# Antibody mutations at the interface with a DUF951 protein

The target is a DUF951 domain-containing protein from Bacillales.

Target sequence: MTIPFQLGDTVQLKKPHACGANEWVVIRMGMDIRVKCARCGHSVLIPRSRFERLVRKVLARPETGGTTT

Starting antibody Fv, with heavy (H:) and light (L:) chains each numbered sequentially: VH: QVQLVQSGAEVKKPGASVKVSCRASGYTFSEDEVSWVRQAPGQGLEWMGWIVPNVGYSDYSQKLQGRVTMTTDTSTNTVYMELRTLQSDDTAVYYCARRLYPDDDSSDYKEKEVWGQGTTVTVSS VL: DVVMTQSPLSLPVTLGQPASISCRSSQSLLRDDGTSGLNWFQQGPGQSPRRLIYKASNRDSGVPDRFSGSGSGTDFTLKISRVEAEDVGVYYCMQDKHGPRTFGGGTKVEIK

A model of the two together, with the target as the first chain:
């Protein structure tokens, strides 16, 4: 089961960060996914297939406008 | 290489606001946060907050919550820090710092952190 | 907030000799991936801070190998294997495991 996610999403993973937060901002998309803890700023790079299994839900999605510059 | 160039020194009166810019010069590729850290005269370092410019997410220290706003202008590769309702104890050198990652992340955690030159803000009472 | 305690406050050193700075956190900085959220910074006189060490023991790009970090959890050490004149300045530890990030009070390194 794969929950869709995109750049800028705040996601919840199956285990919270040790700082007590479970809000991770997707800051890089690709073959690997980089997420940043919204509270302490810890960044982790996770292989895409593993990240897809770790995502519990998308908490927030910013409006992107559909373009990048 | 990447350099961070900050706006010039500011002198403000209590109650005013200041907006400091931090522009990356040179090319950057895999970006993470830009943090702001200040240092009062003769004192240590105090973390103010960070913003992730490519997604616009920011977080501020509880001490400054409600008085600080960090914004970005991605077209100019610039981050702004605005501090409102200035008091004399806001007199400090304000630094921006940017964390950068190489695109190859199969290796151990190779990070690079670049700092701006600092911006002196003086709040005269 | 996590309190970061550095010792000593002032460290007079002899050129060519080793130096060691201690940092203790009021809470564990250990993450679930086994890394610790502990950073070391150096600030020379009149200069911007420079990160030396991240995740307790990893040198930032361009940092000489005479600088090394060790420790895990709550107790951390920065070592300079052979002090050089350019190493004078104030050294800060900083934790980035817990929000908000917090710095230690600093250790001033001087050549005696």
């Amino acid at each position: 089961m794969t929950i869709p996610f995109q750049l800028g999403d705040t996601v919840q993973l199956k285990k919270p960060h040790a700082c007590g937060a479970n809000e991770w901002v997707v800051i890089r998309m690709g073959m690997d996914i980089r997420v940043k803890c919204a509270r302490c700023g810890h960044s982790v790079l996770i292989p895409r297939s593993r990240f897809e299994r770790l995502v519990r839900k998308v908490l927030a999605r910013p409006e992107t406008g559909g373009t990048t510059t | 290489q990447v350099q961070l160039v900050q706006s010039g020194a500011e002198v403000k009166k209590p109650g005013a606001s200041v907006k400091v810019s931090c522009r990356a010069s040179g090319y950057t590729f895999s970006e993470d946060e830009v943090s702001w850290v200040r240092q009062a005269p003769g004192q240590g370092l105090e973390w103010m907050g960070w913003i992730v410019p490519n997604v616009g997410y920011s977080d501020y220290s509880q001490k400054l919550q409600g008085r600080v706003t960090m914004t970005t202008d991605t077209s100019t590769n610039t981050v702004y820090m605005e501090l409102r309702t200035l008091q004399s104890d806001d007199t400090a050198v304000y630094y921006c710092a940017r964390r950068l990652y190489p695109d190859d992340d199969s290796s151990d955690y190779k990070e690079k952190e670049v700092w701006g030159q600092g911006t002196t803000v003086t709040v005269s009472s | 907030d996590v309190v970061m305690t550095q010792s000593p406050l002032s460290l007079p050193v002899t050129l060519g000799q080793p130096a060691s700075i201690s940092c203790r956190s009021s809470q564990s900085l250990l993450r679930d991936d086994g890394t610790s959220g502990l950073n070391w910074f150096q600030q020379g006189p009149g200069q911007s801070p420079r990160r030396l060490i991240y995740k307790a023991s990893n040198r930032d790009s361009g940092v000489p190998d005479r600088f090394s970090g060790s420790g895990s959890g709550t107790d951390f050490t920065l070592k300079i294997s052979r002090v050089e004149a350019e190493d004078v300045g104030v050294y800060y530890c900083m934790q980035d495991k817990h929000g908000p990030r917090t710095f230690g009070g600093g250790t001033k390194v001087e050549i005696k």

All structures here are predictions, and each outcome is computed from the modelled interface rather than measured.

## CDR-H2 and accompanying loops

Step 1 puts histidine in place of H:Val55 and proline in place of L:Gly99. Predicted binding is reduced. The valine, in CDR-H2, rests against target Leu7 and Gly8, while the CDR-L3 glycine grazes target Arg39 and Cys40. The variant cannot be placed reliably, so its contacts offer no explanation. The starting design stays.

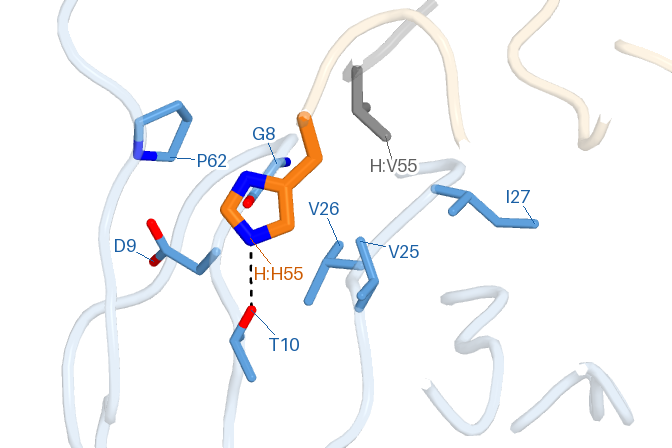
Histidine in place of H:Val55 near target Gly8, Val25 and Ile27, with the old side chain gray, the new one orange and target residues blue. These views use one predicted model apiece and draw its polar contacts as dashes; some don't hold up in repeat predictions, and the text doesn't count them.

Step 2, with methionine in place of H:Val55 and alanine in place of H:Asp103, is predicted to be damaging. The CDR-H3 aspartate makes a backbone hydrogen bond with target Arg28, and its charge may also suit that neighbor. No dependable binding mode emerges, and both mutations are dropped.

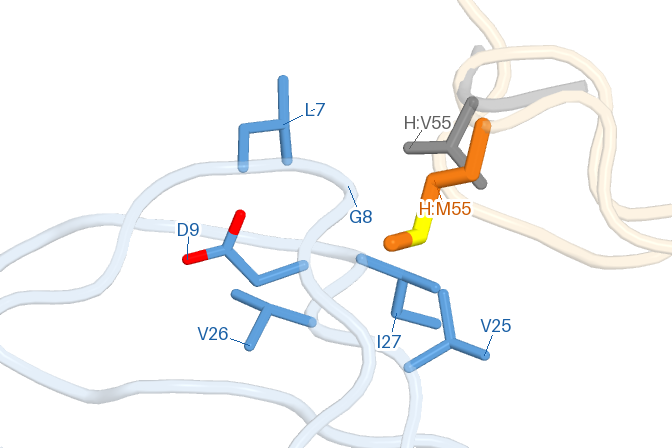
Methionine in place of H:Val55, overlaid on the earlier pose beside target Leu7, Gly8 and Ile27.

Step 3 pairs glutamine in place of H:Val55 with methionine in place of L:His98, and predicted binding is reduced. The CDR-L3 histidine only brushes target Cys40. A long, polar glutamine may fit poorly beside target Leu7, but the variant's position is uncertain and either mutation could be responsible.

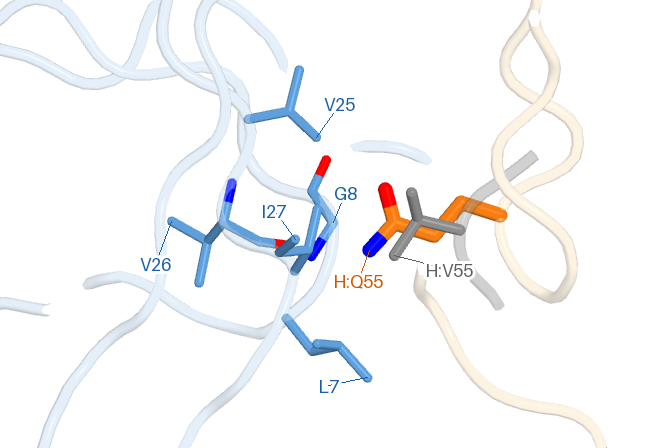
Glutamine in place of H:Val55, overlaid on the earlier pose near target Leu7, Gly8 and Val25.

Step 4 introduces asparagine in place of H:Trp50 and leucine in place of H:Asp59. This CDR-H2 pair is predicted to be damaging. The tryptophan lies across target Lys36, Ala38 and Gly41, whereas the aspartate just reaches target Ala38 and Arg39. Losing the broad ring is a plausible cause, though there is no reliable model of the new complex.

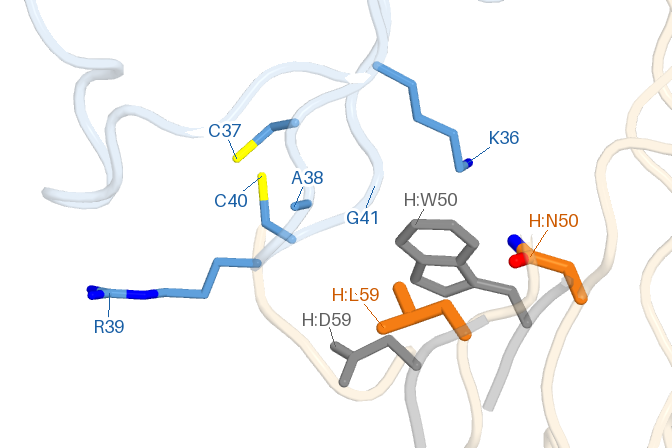
Asparagine in place of H:Trp50 and leucine in place of H:Asp59, along target Lys36 to Gly41.

## CDR-H1, CDR-H2 and the target's basic residues

In step 5, glycine in place of H:Asp32 reduces predicted binding. This CDR-H1 aspartate sits against target Ile27, forms a salt bridge with target Lys36 and hydrogen-bonds to target Ser43. Glycine has no side chain to do that work, which may be why the variant finds no clear pose. The starting design remains the best so far.

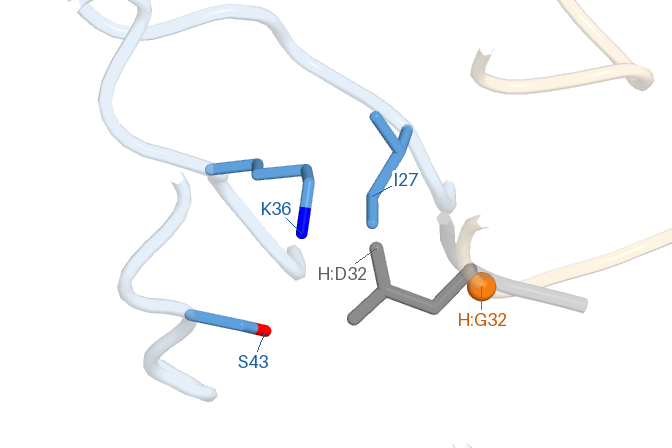
Glycine in place of H:Asp32, with target Ile27, Lys36 and Ser43.

Step 6 brings glutamate in place of H:Ser30 and valine in place of L:Asp96. Predicted binding is improved. Where the serine hardly reaches target Arg28, the longer, acidic glutamate lies against it and forms salt bridges with both target Arg28 and Arg34. In CDR-L3, valine grazes target Cys40 as aspartate does, and H:Glu30's gains come alongside a lost contact between L:Lys97 and target Ala18. The salt bridges are a plausible benefit, but neither mutation is tested alone. Both are carried forward.

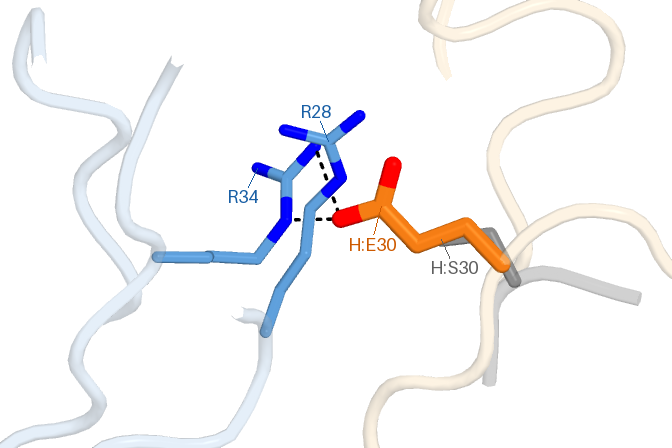
Glutamate in place of H:Ser30, beside target Arg28 and Arg34.

Step 7, alanine in place of H:Asp59, is predicted to be advantageous. The aspartate skims target Ala38 and Arg39, and alanine makes no lasting contact, so the contacts do not explain the gain. H:Ala59 joins the best design so far.

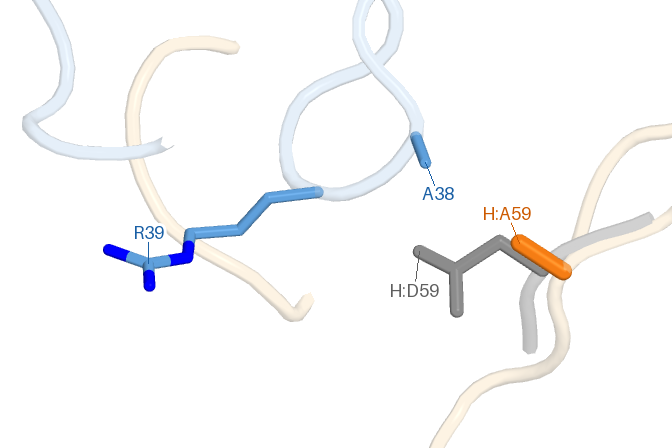
Alanine in place of H:Asp59, near target Ala38 and Arg39.

Step 8 combines aspartate in place of H:Glu31 with serine in place of H:Tyr109. Predicted binding is reduced. Unlike the glutamate, which only brushes target Ile27, the aspartate packs there and forms salt bridges with target Arg28 and Arg34. In CDR-H3, however, serine gives up the tyrosine's packing against target Leu45 and its hydrogen bond to that residue's backbone. The antibody shifts, and H:Asp32 loses target Ile27, Lys36 and Ser43, although H:Asp103 picks up the bond to Ser43. The losses appear to outweigh the gains.

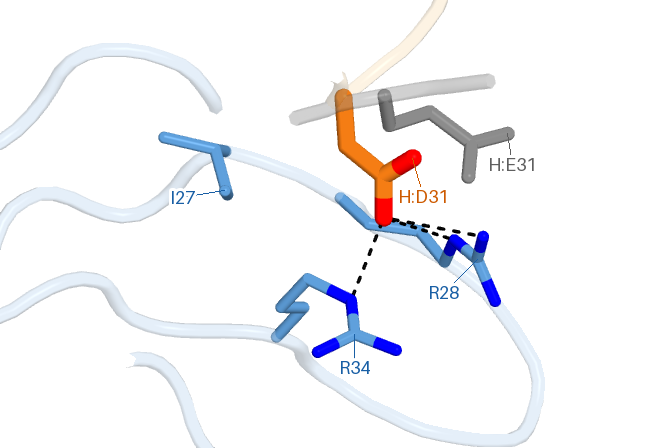
Aspartate in place of H:Glu31, with target Ile27, Arg28 and Arg34.

## Heavy-chain packing and CDR-L1

With phenylalanine in place of H:Tyr57 and serine in place of H:Tyr109, step 9 is predicted to be damaging. Phenylalanine preserves the CDR-H2 packing against target Val25 and Ala38, while serine again loses target Leu45. The antibody moves, engaging H:Glu31 with target Ile27, Arg28 and Arg34 and costing H:Asp32 the same contacts as in step 8. The shared serine is a suspect, though never isolated.

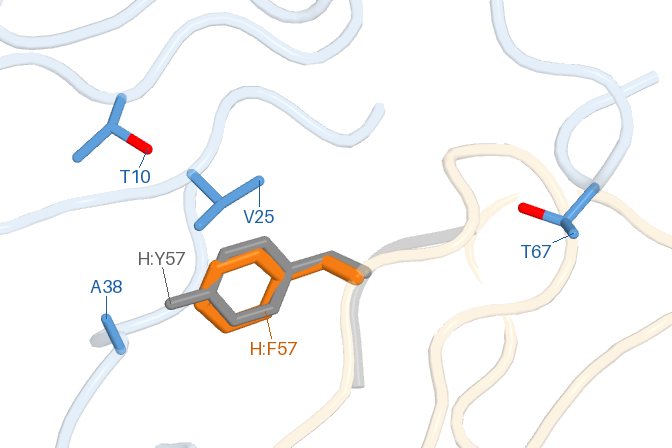
Phenylalanine in place of H:Tyr57, near target Val25 and Ala38.

Step 10 puts phenylalanine in place of H:Asp32 and tyrosine in place of L:Asp33. Predicted binding is greatly reduced. The first mutation removes an acidic partner of target Lys36 and Ser43, and the second adds bulk where CDR-L1 lightly touches target His42. Lost charge and crowding could both matter, but the complex is too uncertain to tell.

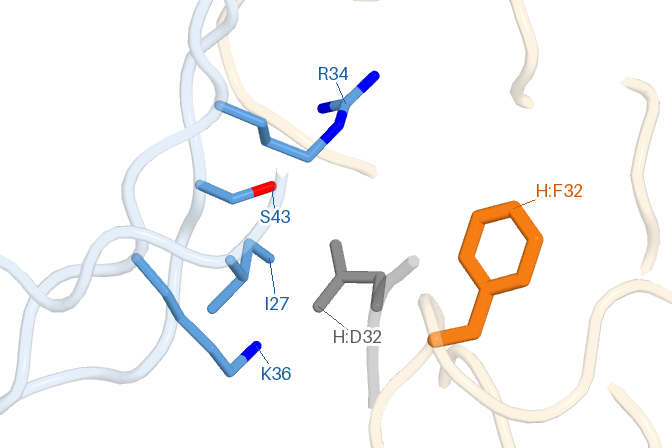
Phenylalanine in place of H:Asp32, among target Ile27, Arg34, Lys36 and Ser43.

In step 11, phenylalanine in place of H:Tyr101 is predicted to be damaging. The tyrosine lies against target Arg34, which phenylalanine scarcely reaches. Packing is also lost between H:Tyr109 and target Leu45, and between L:Lys97 and target Cys19. Since only a hydroxyl is removed, that group may help seat CDR-H3.

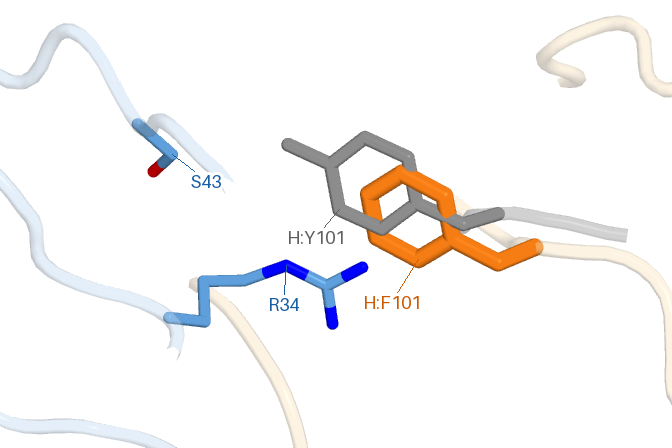
Phenylalanine in place of H:Tyr101, with target Arg34 and Ser43.

Step 12 tries leucine in place of H:Val55 with phenylalanine in place of H:Tyr57, and predicted binding is reduced. Both keep their target partners: Leu7, Gly8 and Ile27 for leucine, Val25 and Ala38 for phenylalanine. Nearby, though, H:Asn54 loses its hydrogen bond to the backbone of target Ile27, perhaps because the larger leucine nudges the loop.

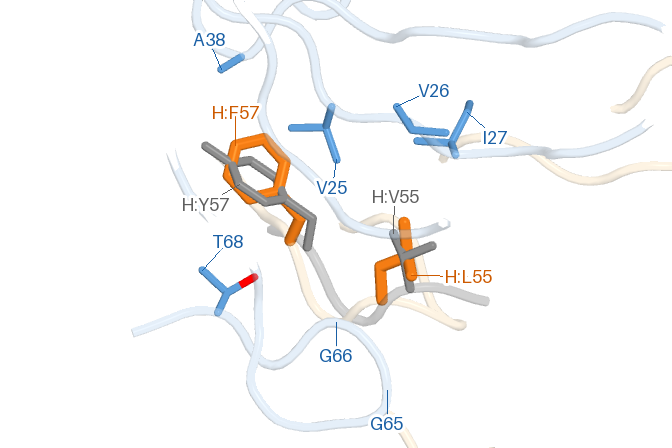
Leucine in place of H:Val55 and phenylalanine in place of H:Tyr57, near target Val25, Ile27 and Ala38.

Asparagine in place of L:Asp33, in step 13, reduces predicted binding. The light touch on target His42 disappears and the antibody shifts as in step 9, with H:Glu31 gaining contacts as H:Asp32 loses them. A peripheral charge may therefore help orient the whole Fv. The best design so far is still that of step 7.

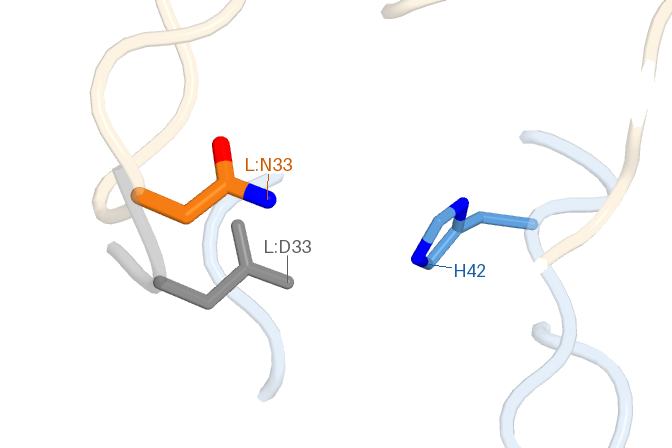
Asparagine in place of L:Asp33, beside target His42.

## The Val25 patch and the interface rim

Step 14 sets valine in place of H:Tyr57 and serine in place of L:Gly99. The pair is predicted to be advantageous. Valine keeps target Val25 but releases target Ala38, while serine brushes target Arg39, where glycine has no steady contact. H:Arg99 loses a hydrogen bond to the backbone of target Gly41. These exchanges do not clearly account for the gain. Both mutations are kept.

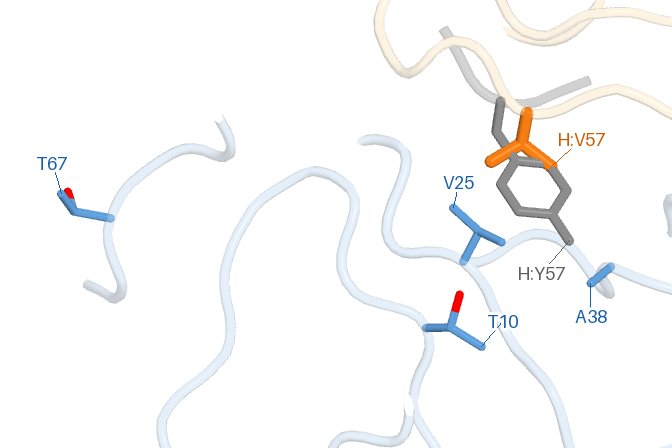
Valine in place of H:Tyr57, near target Val25 and Ala38.

Step 15 has glycine in place of H:Ser107 and threonine in place of L:Ser36. Predicted binding is improved. Neither position, in CDR-H3 and CDR-L1 respectively, holds a steady target contact before or after, so the effect may be indirect, through loop shape. Both are retained.

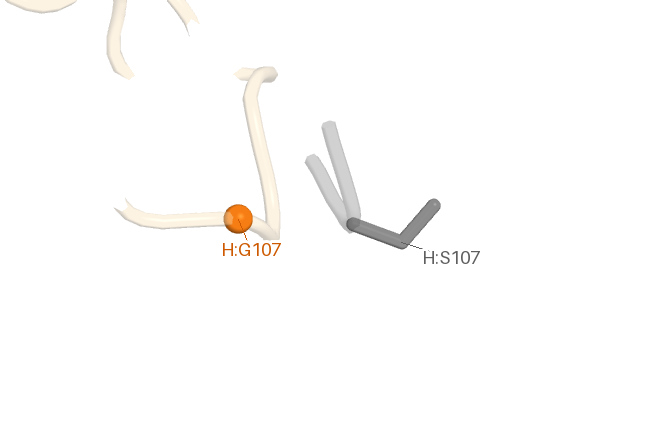
Glycine in place of H:Ser107, with the earlier antibody overlaid on the new pose and no target residue close enough to draw.

## The whole interface

The best design overall comes from step 15, and its predicted binding is greatly improved over the start, with a confidently modelled interface. It carries H:Glu30, H:Val57, H:Ala59, H:Gly107, L:Thr36, L:Val96 and L:Ser99.

Final sequence: VH: QVQLVQSGAEVKKPGASVKVSCRASGYTFEEDEVSWVRQAPGQGLEWMGWIVPNVGVSAYSQKLQGRVTMTTDTSTNTVYMELRTLQSDDTAVYYCARRLYPDDDSGDYKEKEVWGQGTTVTVSS VL: DVVMTQSPLSLPVTLGQPASISCRSSQSLLRDDGTTGLNWFQQGPGQSPRRLIYKASNRDSGVPDRFSGSGSGTDFTLKISRVEAEDVGVYYCMQVKHSPRTFGGGTKVEIK

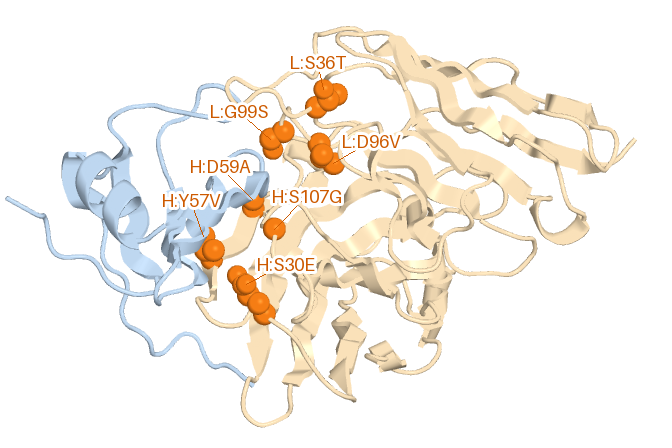
The final complex, with the target pale blue, the antibody pale orange and side chains that differ from the start as orange spheres.

The predictions favor an acidic CDR-H1 facing the target's basic strands: H:Glu30 for target Arg28 and Arg34, and H:Asp32 and H:Glu33 for target Lys36. Around these they favor a broad ring at H:Trp50, tyrosine with its hydroxyl at H:Tyr101, and compact hydrophobic side chains at H:Val52, H:Val55 and H:Val57 over target Leu7, Val25 and Ile27. Polar H:Asn54 bonds to the backbone of target Ile27. At the rim, L:Arg31 and L:Asp33 hydrogen-bond to target His42 in the final model, and H:Asp108 covers target Leu45.

The predictions disfavor removing the charge of H:Asp32 or L:Asp33, or trading the H:Asp32 contacts for new salt bridges nearby. Larger residues in place of H:Val55 and serine in place of H:Tyr109 also look best avoided, though that evidence comes only from paired mutations.